# Tuning a nanobody against a dinitrogenase iron-molybdenum cofactor biosynthesis protein

The target is a dinitrogenase iron-molybdenum cofactor biosynthesis protein from the Terrabacteria group.

Target sequence: MRIAIPVQNNTKDTKVSTSFGRSPYFLIFDIKENVTQYIVNTAKDAQGGAGIKASQIIIDNKADVVITPQCGNNAYEVLKEAGIEVLESKGDIVEKNIIYYQNQKLNSLTDVHAGFHGAK

Starting nanobody, numbered sequentially rather than by an antibody scheme: EVQLVESGGGLVQAGGSLRLSCVASGITLNDILHAWYRQPPGNERDWVATIFYGFEEDADSVKGRFTVSRDNAKNTLYLQMNSLEPEDTATYYCWDNSIKIWGQGTLVTVSS

The predicted pose of the binder on its target:
Amino acid sequence: MRIAIPVQNNTKDTKVSTSFGRSPYFLIFDIKENVTQYIVNTAKDAQGGAGIKASQIIIDNKADVVITPQCGNNAYEVLKEAGIEVLESKGDIVEKNIIYYQNQKLNSLTDVHAGFHGAK
Amino acid sequence: EVQLVESGGGLVQAGGSLRLSCVASGITLNDILHAWYRQPPGNERDWVATIFYGFEEDADSVKGRFTVSRDNAKNTLYLQMNSLEPEDTATYYCWDNSIKIWGQGTLVTVSS
């Protein structure tokens, strides 16, 4: 099980990024191996479609689940079509969100209010 | 052999306190995910509290009353339980997420 989280830095004290497609990094936590990796998000500087490009980076890094504060509709659909679960983060502490995931305390991002289309 | 052994359970009156211990052998406790679960009589096993890298989260039903901690030098996970209620009656288990093992459990009975 590999968890992907958009993060602001590549250090142990990093915080969850408020942007999915334009976050500086993705943190990948492998629960089975108890290993953390930081992946540079090369999509952050894209002229357009950063969310879709970031979704492909997540897929290429074999994430099974994404924990993020928000995600654009197109990026969400790419992730879902790839069989990746997308969950809404609670607060900006990475370690707490991993605890919440492990204990089934995170909601699917699709449980967020239906009227929101995101600032694209 | 890797084992987790819980202790400290027993009979306590409502409003009382207990401290549970979980001693690991065959593995070193570290900063990875460790948790307490409980199984009330006739019910499924429920999450109680987790510690991960010094961050702690508790289930809503015990928030403010229970505290999980870890002493790496003693290779021991603790659960401090205060303001106990009869609804806290359960067998308490510790859980190591890296090797996915349970302890044998320790019974806590809270009388009214």
């Amino acid at each position: 099980m590999r968890i992907a989280i958009p993060v602001q830095n590549n250090t142990k004290d990093t915080k969850v990024s408020t942007s999915f497609g334009r976050s500086p990094y993705f943190l990948i936590f492998d629960i089975k191996e108890n290993v953390t990796q930081y992946i540079v998000n090369t999509a952050k500087d894209a002229q357009g479609g950063a969310g879709i490009k970031a979704s492909q980076i997540i897929i290429d890094n074999k994430a099974d689940v994404v924990i993020t504060p928000q995600c654009g509709n197109n990026a969400y659909e790419v992730l879902k079509e790839a069989g990746i679960e997308v969950l809404e983060s609670k607060g900006d502490i990475v370690e707490k969100n991993i605890i919440y995931y492990q204990n089934q305390k995170l909601n699917s991002l699709t449980d967020v209010h239906a009227g929101f289309h995101g600032a694209k | 052999e890797v084992q987790l052994v819980e202790s400290g359970g027993g009979l306590v009156q409502a409003g009382g306190s207990l401290r549970l211990s979980c001693v690991a052998s065959g593995i070193t406790l570290n900063d990875i995910l460790h948790a307490w679960y409980r199984q009330p009589p006739g019910n499924e096993r429920d999450w109680v509290a987790t510690i991960f890298y010094g961050f702690e989260e508790d289930a809503d039903s015990v928030k403010g009353r229970f505290t999980v901690s870890r002493d790496n030098a003693k290779n021991t996970l603790y659960l401090q339980m205060n303001s106990l209620e009869p609804e806290d009656t359960a067998t308490y288990y510790c859980w190591d997420n890296s090797i996915k093992i349970w302890g044998q459990g320790t019974l806590v009975t809270v009388s009214s």

All structures and outcomes here are computed predictions, not measurements, and real binding may differ.

## Trial 1: F52M, Y53K, F55M

With F52M, Y53K and F55M, the nanobody is predicted to bind more weakly than the starting design, our first reference. These mutations strip three aromatic rings from its CDR2 loop. Phe52 lies against the target's Phe29, Glu95, Ile98 and Ile99, Tyr53 against target Glu95, and Phe55 against target Ile93, Glu95 and Lys96. The variant cannot be placed reliably, so its contacts are unknown, but flexible chains may be poor substitutes for flat rings.

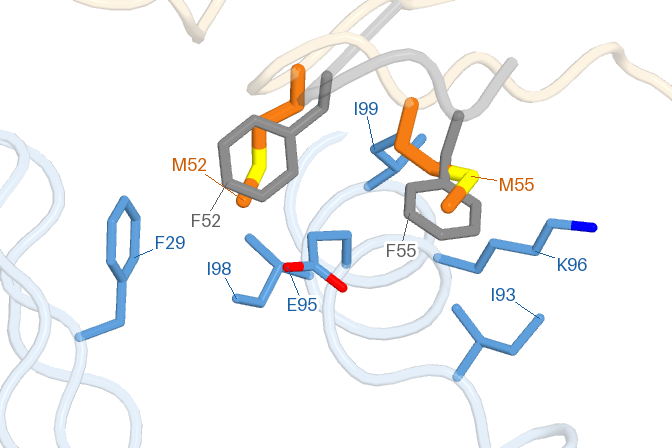
F52M and F55M near target Phe29, Glu95 and Ile99, with old side chains gray, new ones orange and target residues blue. Throughout, dashed lines are the polar contacts of just the one model drawn; the discussion ignores those that don't recur across predictions.

## Trial 2: I32V, Y53F, F55Y

I32V, Y53F and F55Y together give weaker predicted binding. The binder's Ile32, which rests on target Asn34, loses a carbon, while position 53 loses a hydroxyl and position 55 gains one. Modest as these changes are, no dependable complex emerges to show which matters.

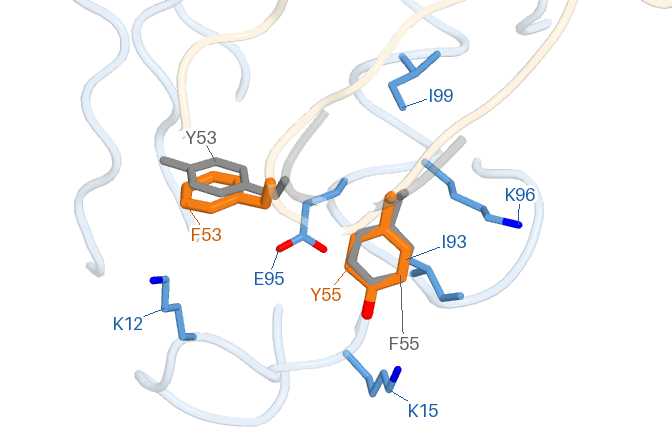
F55Y and Y53F beside target Lys12, Ile93, Glu95 and Lys96.

## Trial 3: I32Q, L33Q, T50D

The variant carrying I32Q, L33Q and T50D is expected to bind more weakly. In the reference, Ile32 and Leu33 meet target Asn34 and Gln102, respectively, and Thr50 touches target Ile99 while hydrogen-bonding to target Asn103. The new arrangement is uncertain, though a charged aspartate beside a hydrophobic isoleucine is a plausible cost.

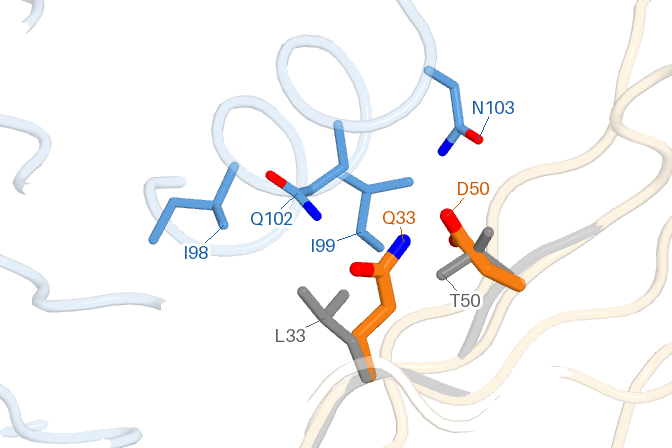
L33Q and T50D overlaid on the reference pose, near target Ile99, Gln102 and Asn103.

## Trial 4: F52L

F52L alone weakens predicted binding. Leucine is still hydrophobic, but it is smaller than phenylalanine and lacks its flat face. The variant has no well-defined position on the target, suggesting that the patch around target Phe29, Ile98 and Ile99 needs a particular shape as well as a nonpolar partner.

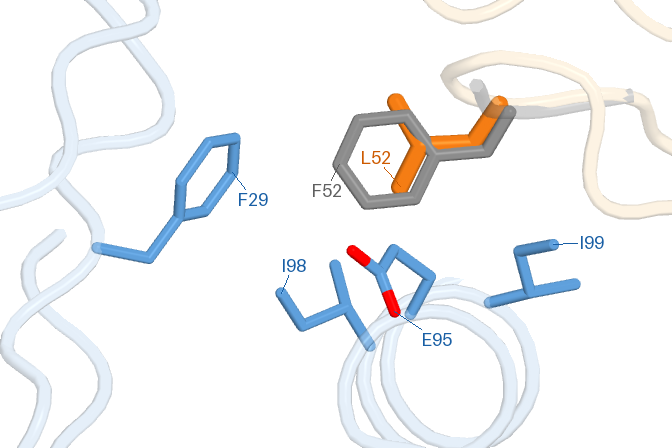
F52L among target Phe29, Glu95, Ile98 and Ile99.

## Trial 5: T50S, F55D, E57R

Combining T50S, F55D and E57R yields a design predicted to bind more weakly. The binder loses a methyl group near target Ile99 and a ring against target Ile93. Its Glu57, which forms a salt bridge with target Lys96, also becomes positive. Lost packing or charge repulsion could be responsible, but there is no trustworthy structure to decide.

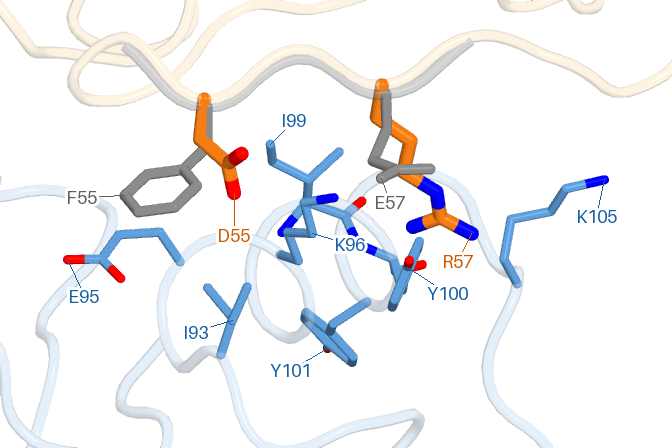
E57R and F55D superimposed on the reference pose, near target Ile93, Lys96 and Tyr100.

## Trial 6: S98A

S98A leaves predicted binding about the same and is not kept. In CDR3, Ser98 only grazes target Lys32, and alanine similarly brushes target Ile31 and Lys32. The binder's Leu33 also loses its packing against target Gln102, apparently at little cost.

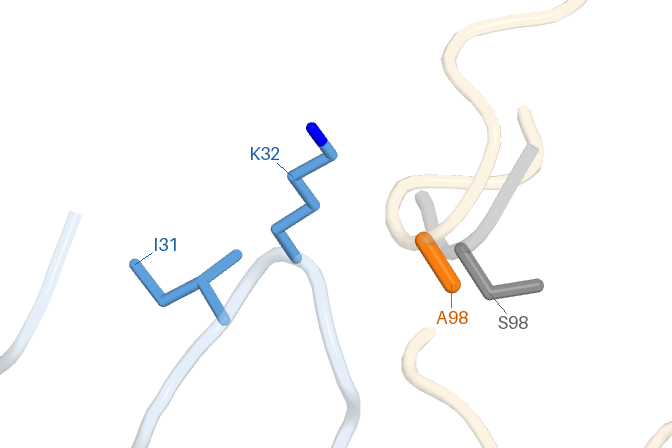
S98A beside target Ile31 and Lys32.

## Trial 7: I32T, N97T, S98M, K100N

After I32T, N97T, S98M and K100N, the nanobody is modelled to bind more weakly. The reference's Ser98 and Lys100 hardly reach the target, whereas its Ile32 contacts target Asn34 and its Asn97 hydrogen-bonds to target Gln102. Disturbing these closer contacts may matter, but the variant's placement is too doubtful to tell.

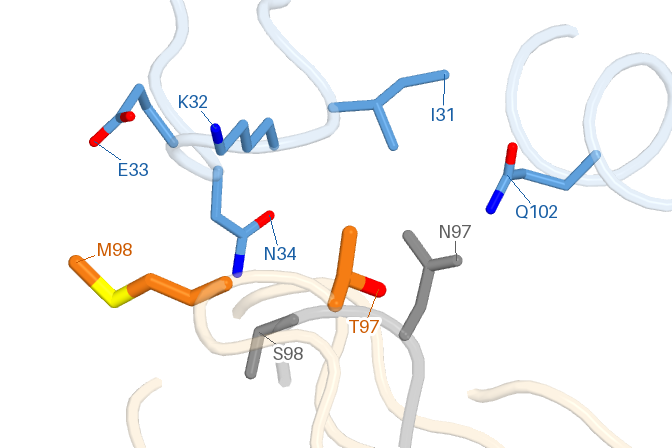
N97T and S98M near target Ile31, Lys32 and Gln102.

## Trial 8: T50V, F52R, F55L, N97Y

T50V, F52R, F55L and N97Y lead to weaker predicted binding. Arginine would bring a charge to the largely hydrophobic site of the binder's Phe52, and valine cannot reproduce Thr50's side-chain hydrogen bond to target Asn103. Both explanations are inferences, since the variant settles into no convincing orientation.

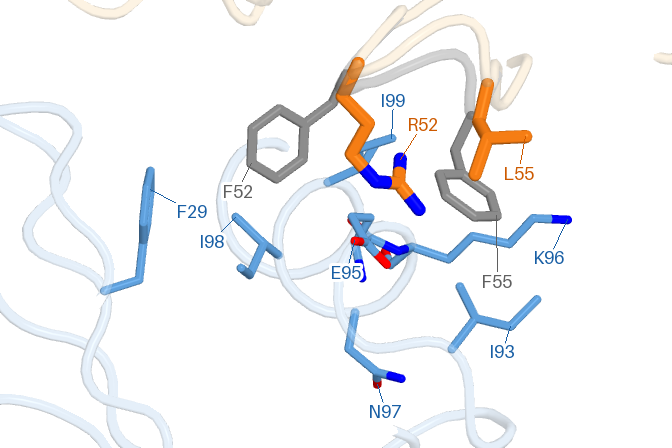
F52R and F55L laid onto the reference pose, near target Phe29, Ile93 and Ile99.

## Trial 9: L33Y, F52Y, Y53N, N97L

A design with L33Y, F52Y, Y53N and N97L is predicted to bind more weakly. It alters the binder's Leu33 and Asn97, both partners of target Gln102, removes a ring from beside target Glu95, and adds a hydroxyl to the binder's Phe52. Without a credible complex, these effects cannot be separated.

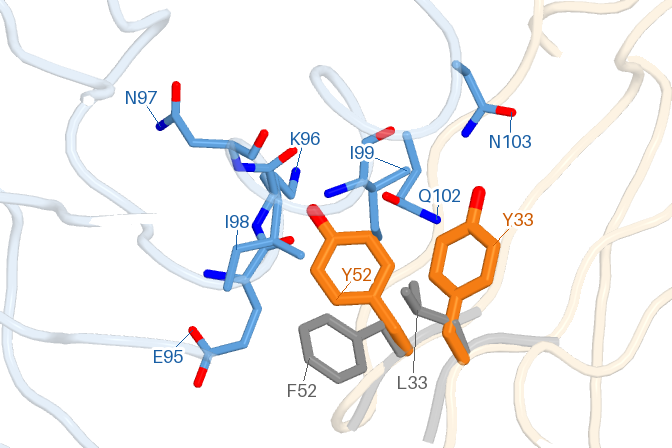
F52Y and L33Y overlaid on the reference pose, near target Ile98, Ile99 and Gln102.

## Trial 10: L33I, F52Y, F55I, S98V

Under L33I, F52Y, F55I and S98V, predicted binding weakens, so the starting design remains the reference. Tyrosine again adds polarity at binder position 52, and isoleucine may cover target Ile93, Glu95 and Lys96 less well than the binder's Phe55 does. The new contacts are unresolved.

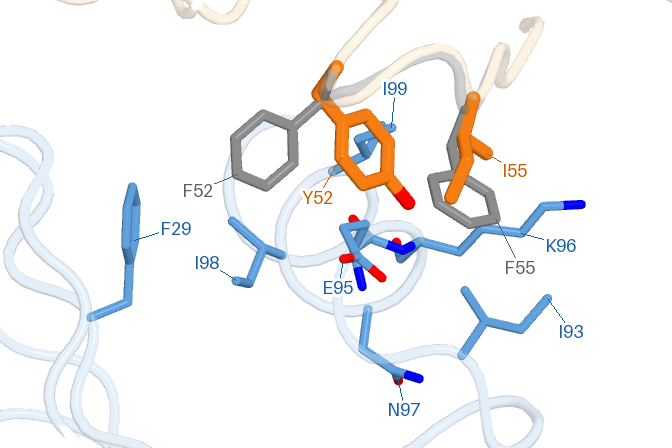
F52Y and F55I placed on the reference pose, near target Phe29, Ile93 and Glu95.

## Trial 11: E57V

With E57V alone, the nanobody is predicted to bind far more tightly and becomes the reference. Its Glu57 lies against target Lys96, Ile99 and Tyr100, forming a salt bridge to the lysine and a hydrogen bond to the tyrosine. Valine gives up both polar interactions yet packs against the same residues.

A likely reading is that this site is mostly nonpolar, built from an isoleucine, an aromatic ring and the hydrocarbon stem of a lysine. Glutamate must shed water to sit there, and its bonds may not repay that cost. A salt bridge in a structure is not necessarily a net benefit.

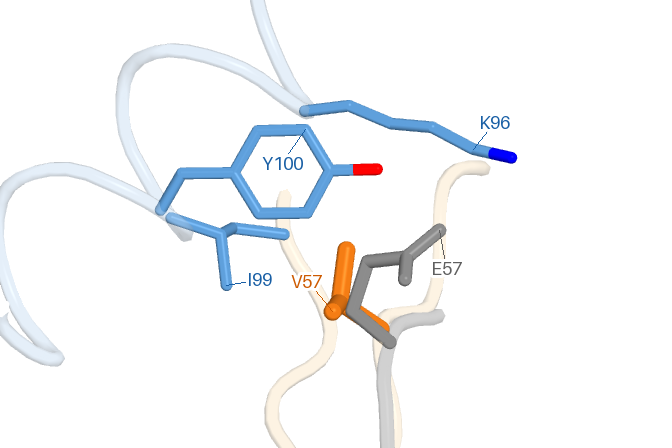
E57V against target Lys96, Ile99 and Tyr100.

## Trial 12: F55Y

Adding F55Y makes little difference to predicted binding, and the reference stays. Tyrosine preserves the ring's contacts with target Ile93, Glu95 and Lys96, so a hydroxyl seems tolerated here. Elsewhere, the hydrogen bond from binder Asn97 to target Gln102 disappears.

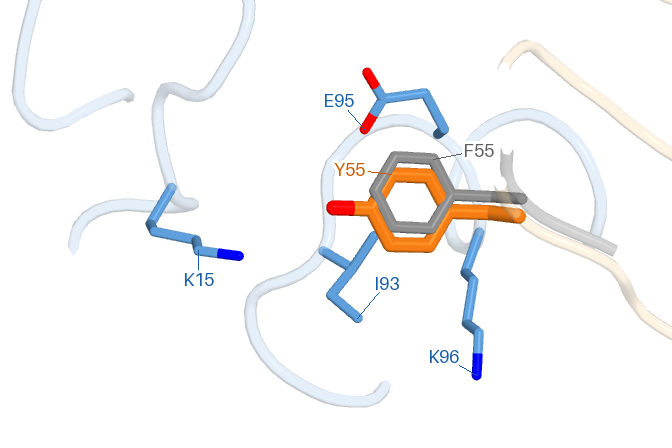
F55Y beside target Lys15, Ile93, Glu95 and Lys96.

## Trial 13: D31I, I32M, F55M

D31I, I32M and F55M produce a variant expected to bind far more weakly. In the reference, Asp31 only skims target Lys12, Ile32 meets target Asn34, and Phe55 spreads across target Ile93, Glu95 and Lys96. No reliable binding mode remains. Every removal of the ring at 55 so far accompanies weaker predicted binding, though always alongside other mutations.

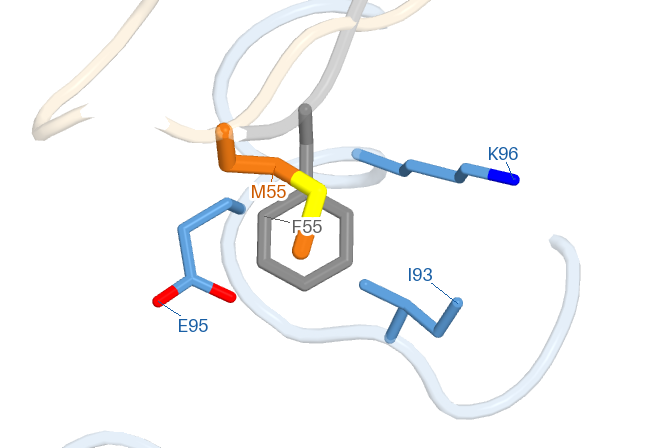
F55M near target Ile93, Glu95 and Lys96.

## Trial 14: N30Y, T50F, F52L, F55Y

The combination N30Y, T50F, F52L and F55Y is predicted to bind much more weakly. The complex is too uncertain to interpret, but earlier trials help: F52L is unfavorable alone, whereas F55Y is neutral. Replacing the binder's small Thr50 with phenylalanine may also crowd target Ile99.

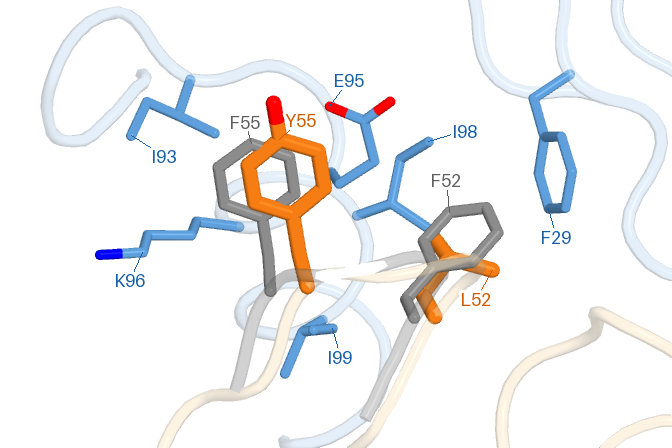
F52L and F55Y near target Phe29, Ile93, Ile98 and Ile99.

## Trial 15: F52D, Y53F, V57P, N97E

With F52D, Y53F, V57P and N97E, predicted binding becomes far weaker. Aspartate would replace the binder's Phe52 ring with a negative charge beside target Glu95 and its hydrophobic neighbors. Proline could also distort the backbone that holds binder position 57 against target Tyr100. Neither idea can be checked, as the variant docks ambiguously.

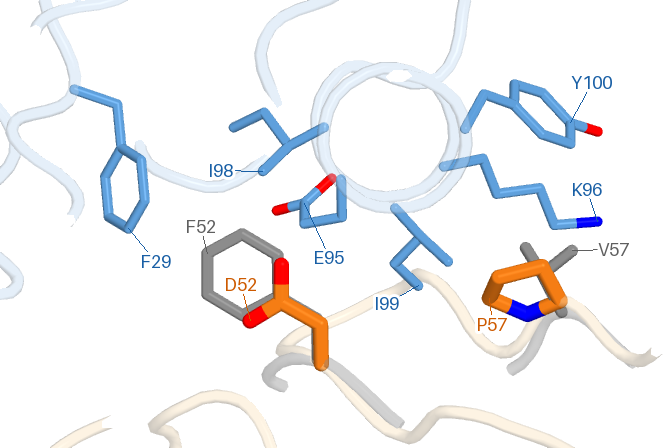
F52D and V57P superimposed on the reference pose, near target Phe29, Glu95 and Tyr100.

## Trial 16: Y53R, G54E, F55Y

Y53R, G54E and F55Y give a design predicted to bind more tightly, and all three are carried forward. The reference's Tyr53 leans on target Lys12 and Glu95. Arginine keeps the packing with that glutamate, adds a salt bridge to it and hydrogen-bonds to target Thr36. Binder position 54 makes no lasting contact before or after, and Tyr55 retains the contacts of Phe55. Arg53 is thus the most plausible contributor, although it is never tested alone.

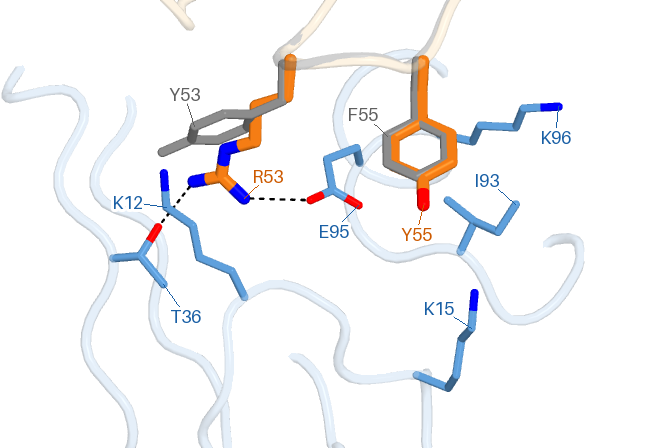
F55Y and Y53R near target Thr36, Ile93, Glu95 and Lys96.

## Trial 17: I32L, L33M, E56T, N97V

Introducing I32L, L33M, E56T and N97V tightens predicted binding, making this the new reference. Where the binder's Leu33 touches target Phe29, Met33 meets target Gln102. Val97 packs against that same glutamine, which Asn97 by now only brushes. Binder positions 32 and 56 keep their contacts, and framework Tyr37 regains a hydrogen bond to target Asn103. Better nonpolar packing around the glutamine may explain the gain, but no mutation is isolated.

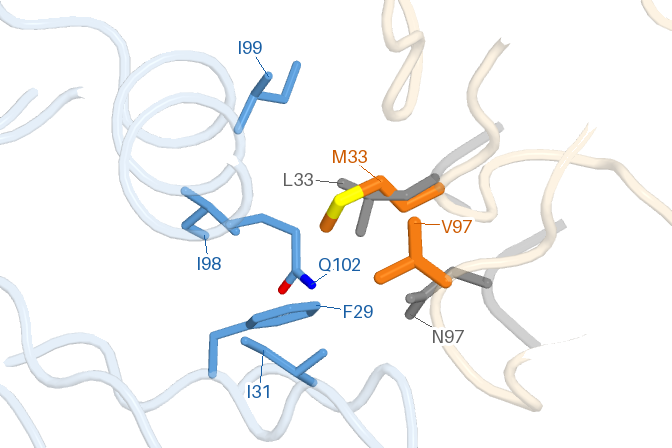
L33M and N97V around target Phe29, Ile31 and Gln102.

## Trial 18: N30A, H34M, S98A, I99R

With N30A, H34M, S98A and I99R, the nanobody is expected to bind more tightly, and all four are kept. Binder positions 30, 34 and 99 have no persistent target contact in either form, and Ala98 loses the hydrogen bond that Ser98 now makes to the backbone of target Ile31. The binder's Met33 gains packing with target Phe29, but its Leu32 loosens from target Asn34 and its Tyr37 loses the bond to target Asn103. These contacts do not readily explain the improvement.

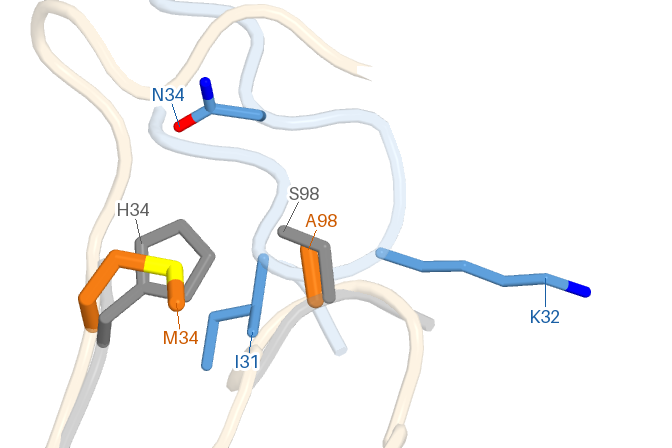
S98A and H34M shown with target Ile31, Lys32 and Asn34.

## Trial 19: D31S, L32R, F52Y

The variant with D31S, L32R and F52Y is predicted to bind more weakly and is set aside. Binder positions 31 and 32 make at most glancing contact before and after. Tyr52 still meets target Phe29, Glu95 and Ile99, but no longer Ile98. The binder's Met33 shifts from target Gln102 to Ile98, and its Arg53 loses the hydrogen bond to target Thr36. The added hydroxyl may displace the ring and its neighbors, though the other mutations could contribute.

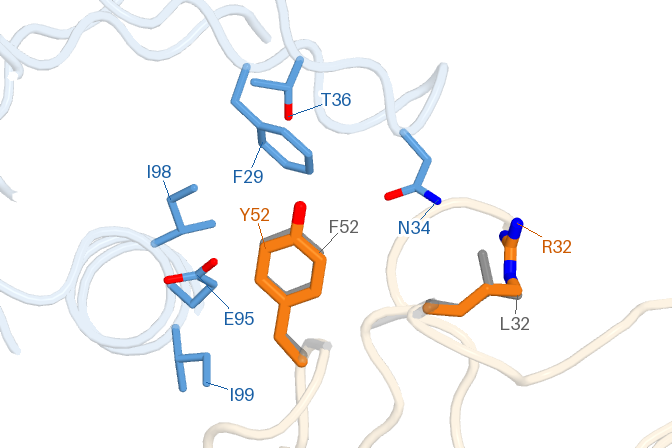
F52Y and L32R near target Phe29, Asn34, Thr36 and Ile98.

## The resulting design

The best design is that of trial 18, predicted to bind far more tightly than the start. It carries N30A, I32L, L33M, H34M, Y53R, G54E, F55Y, E56T, E57V, N97V, S98A and I99R.

Final sequence: EVQLVESGGGLVQAGGSLRLSCVASGITLADLMMAWYRQPPGNERDWVATIFREYTVDADSVKGRFTVSRDNAKNTLYLQMNSLEPEDTATYYCWDVARKIWGQGTLVTVSS

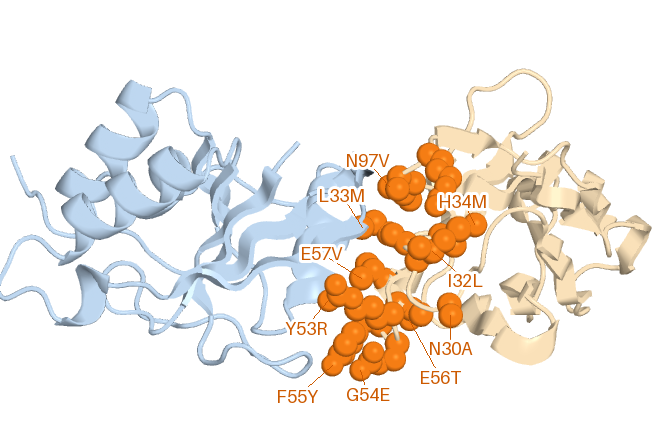
The final complex, with the target pale blue, the binder pale orange and side chains that differ from the start as orange spheres.

## What this target wants from a binder

The predictions favor a largely nonpolar CDR2 surface against the target helix that includes Glu95 through Asn103. On the binder, that means phenylalanine at 52, either phenylalanine or tyrosine at 55, and valine rather than glutamate at 57, the only gain traced to a single mutation. The binder's Thr50 sits against target Ile99, and its framework Trp47, never varied, contacts target Asn103 and Lys105.

Grouped mutations also support binder Arg53, reaching target Glu95 and Thr36, and hydrophobic Met33 and Val97 against target Gln102. Not every retained mutation need help: the binder's Glu54 ends up near the like charge of target Asp13.

The predictions argue against shrinking the binder's Phe52 and, less directly, against making it polar or charged, removing the ring at 55, or putting bulk or charge at 50. They favor matching side chains to their surroundings over preserving every hydrogen bond or salt bridge.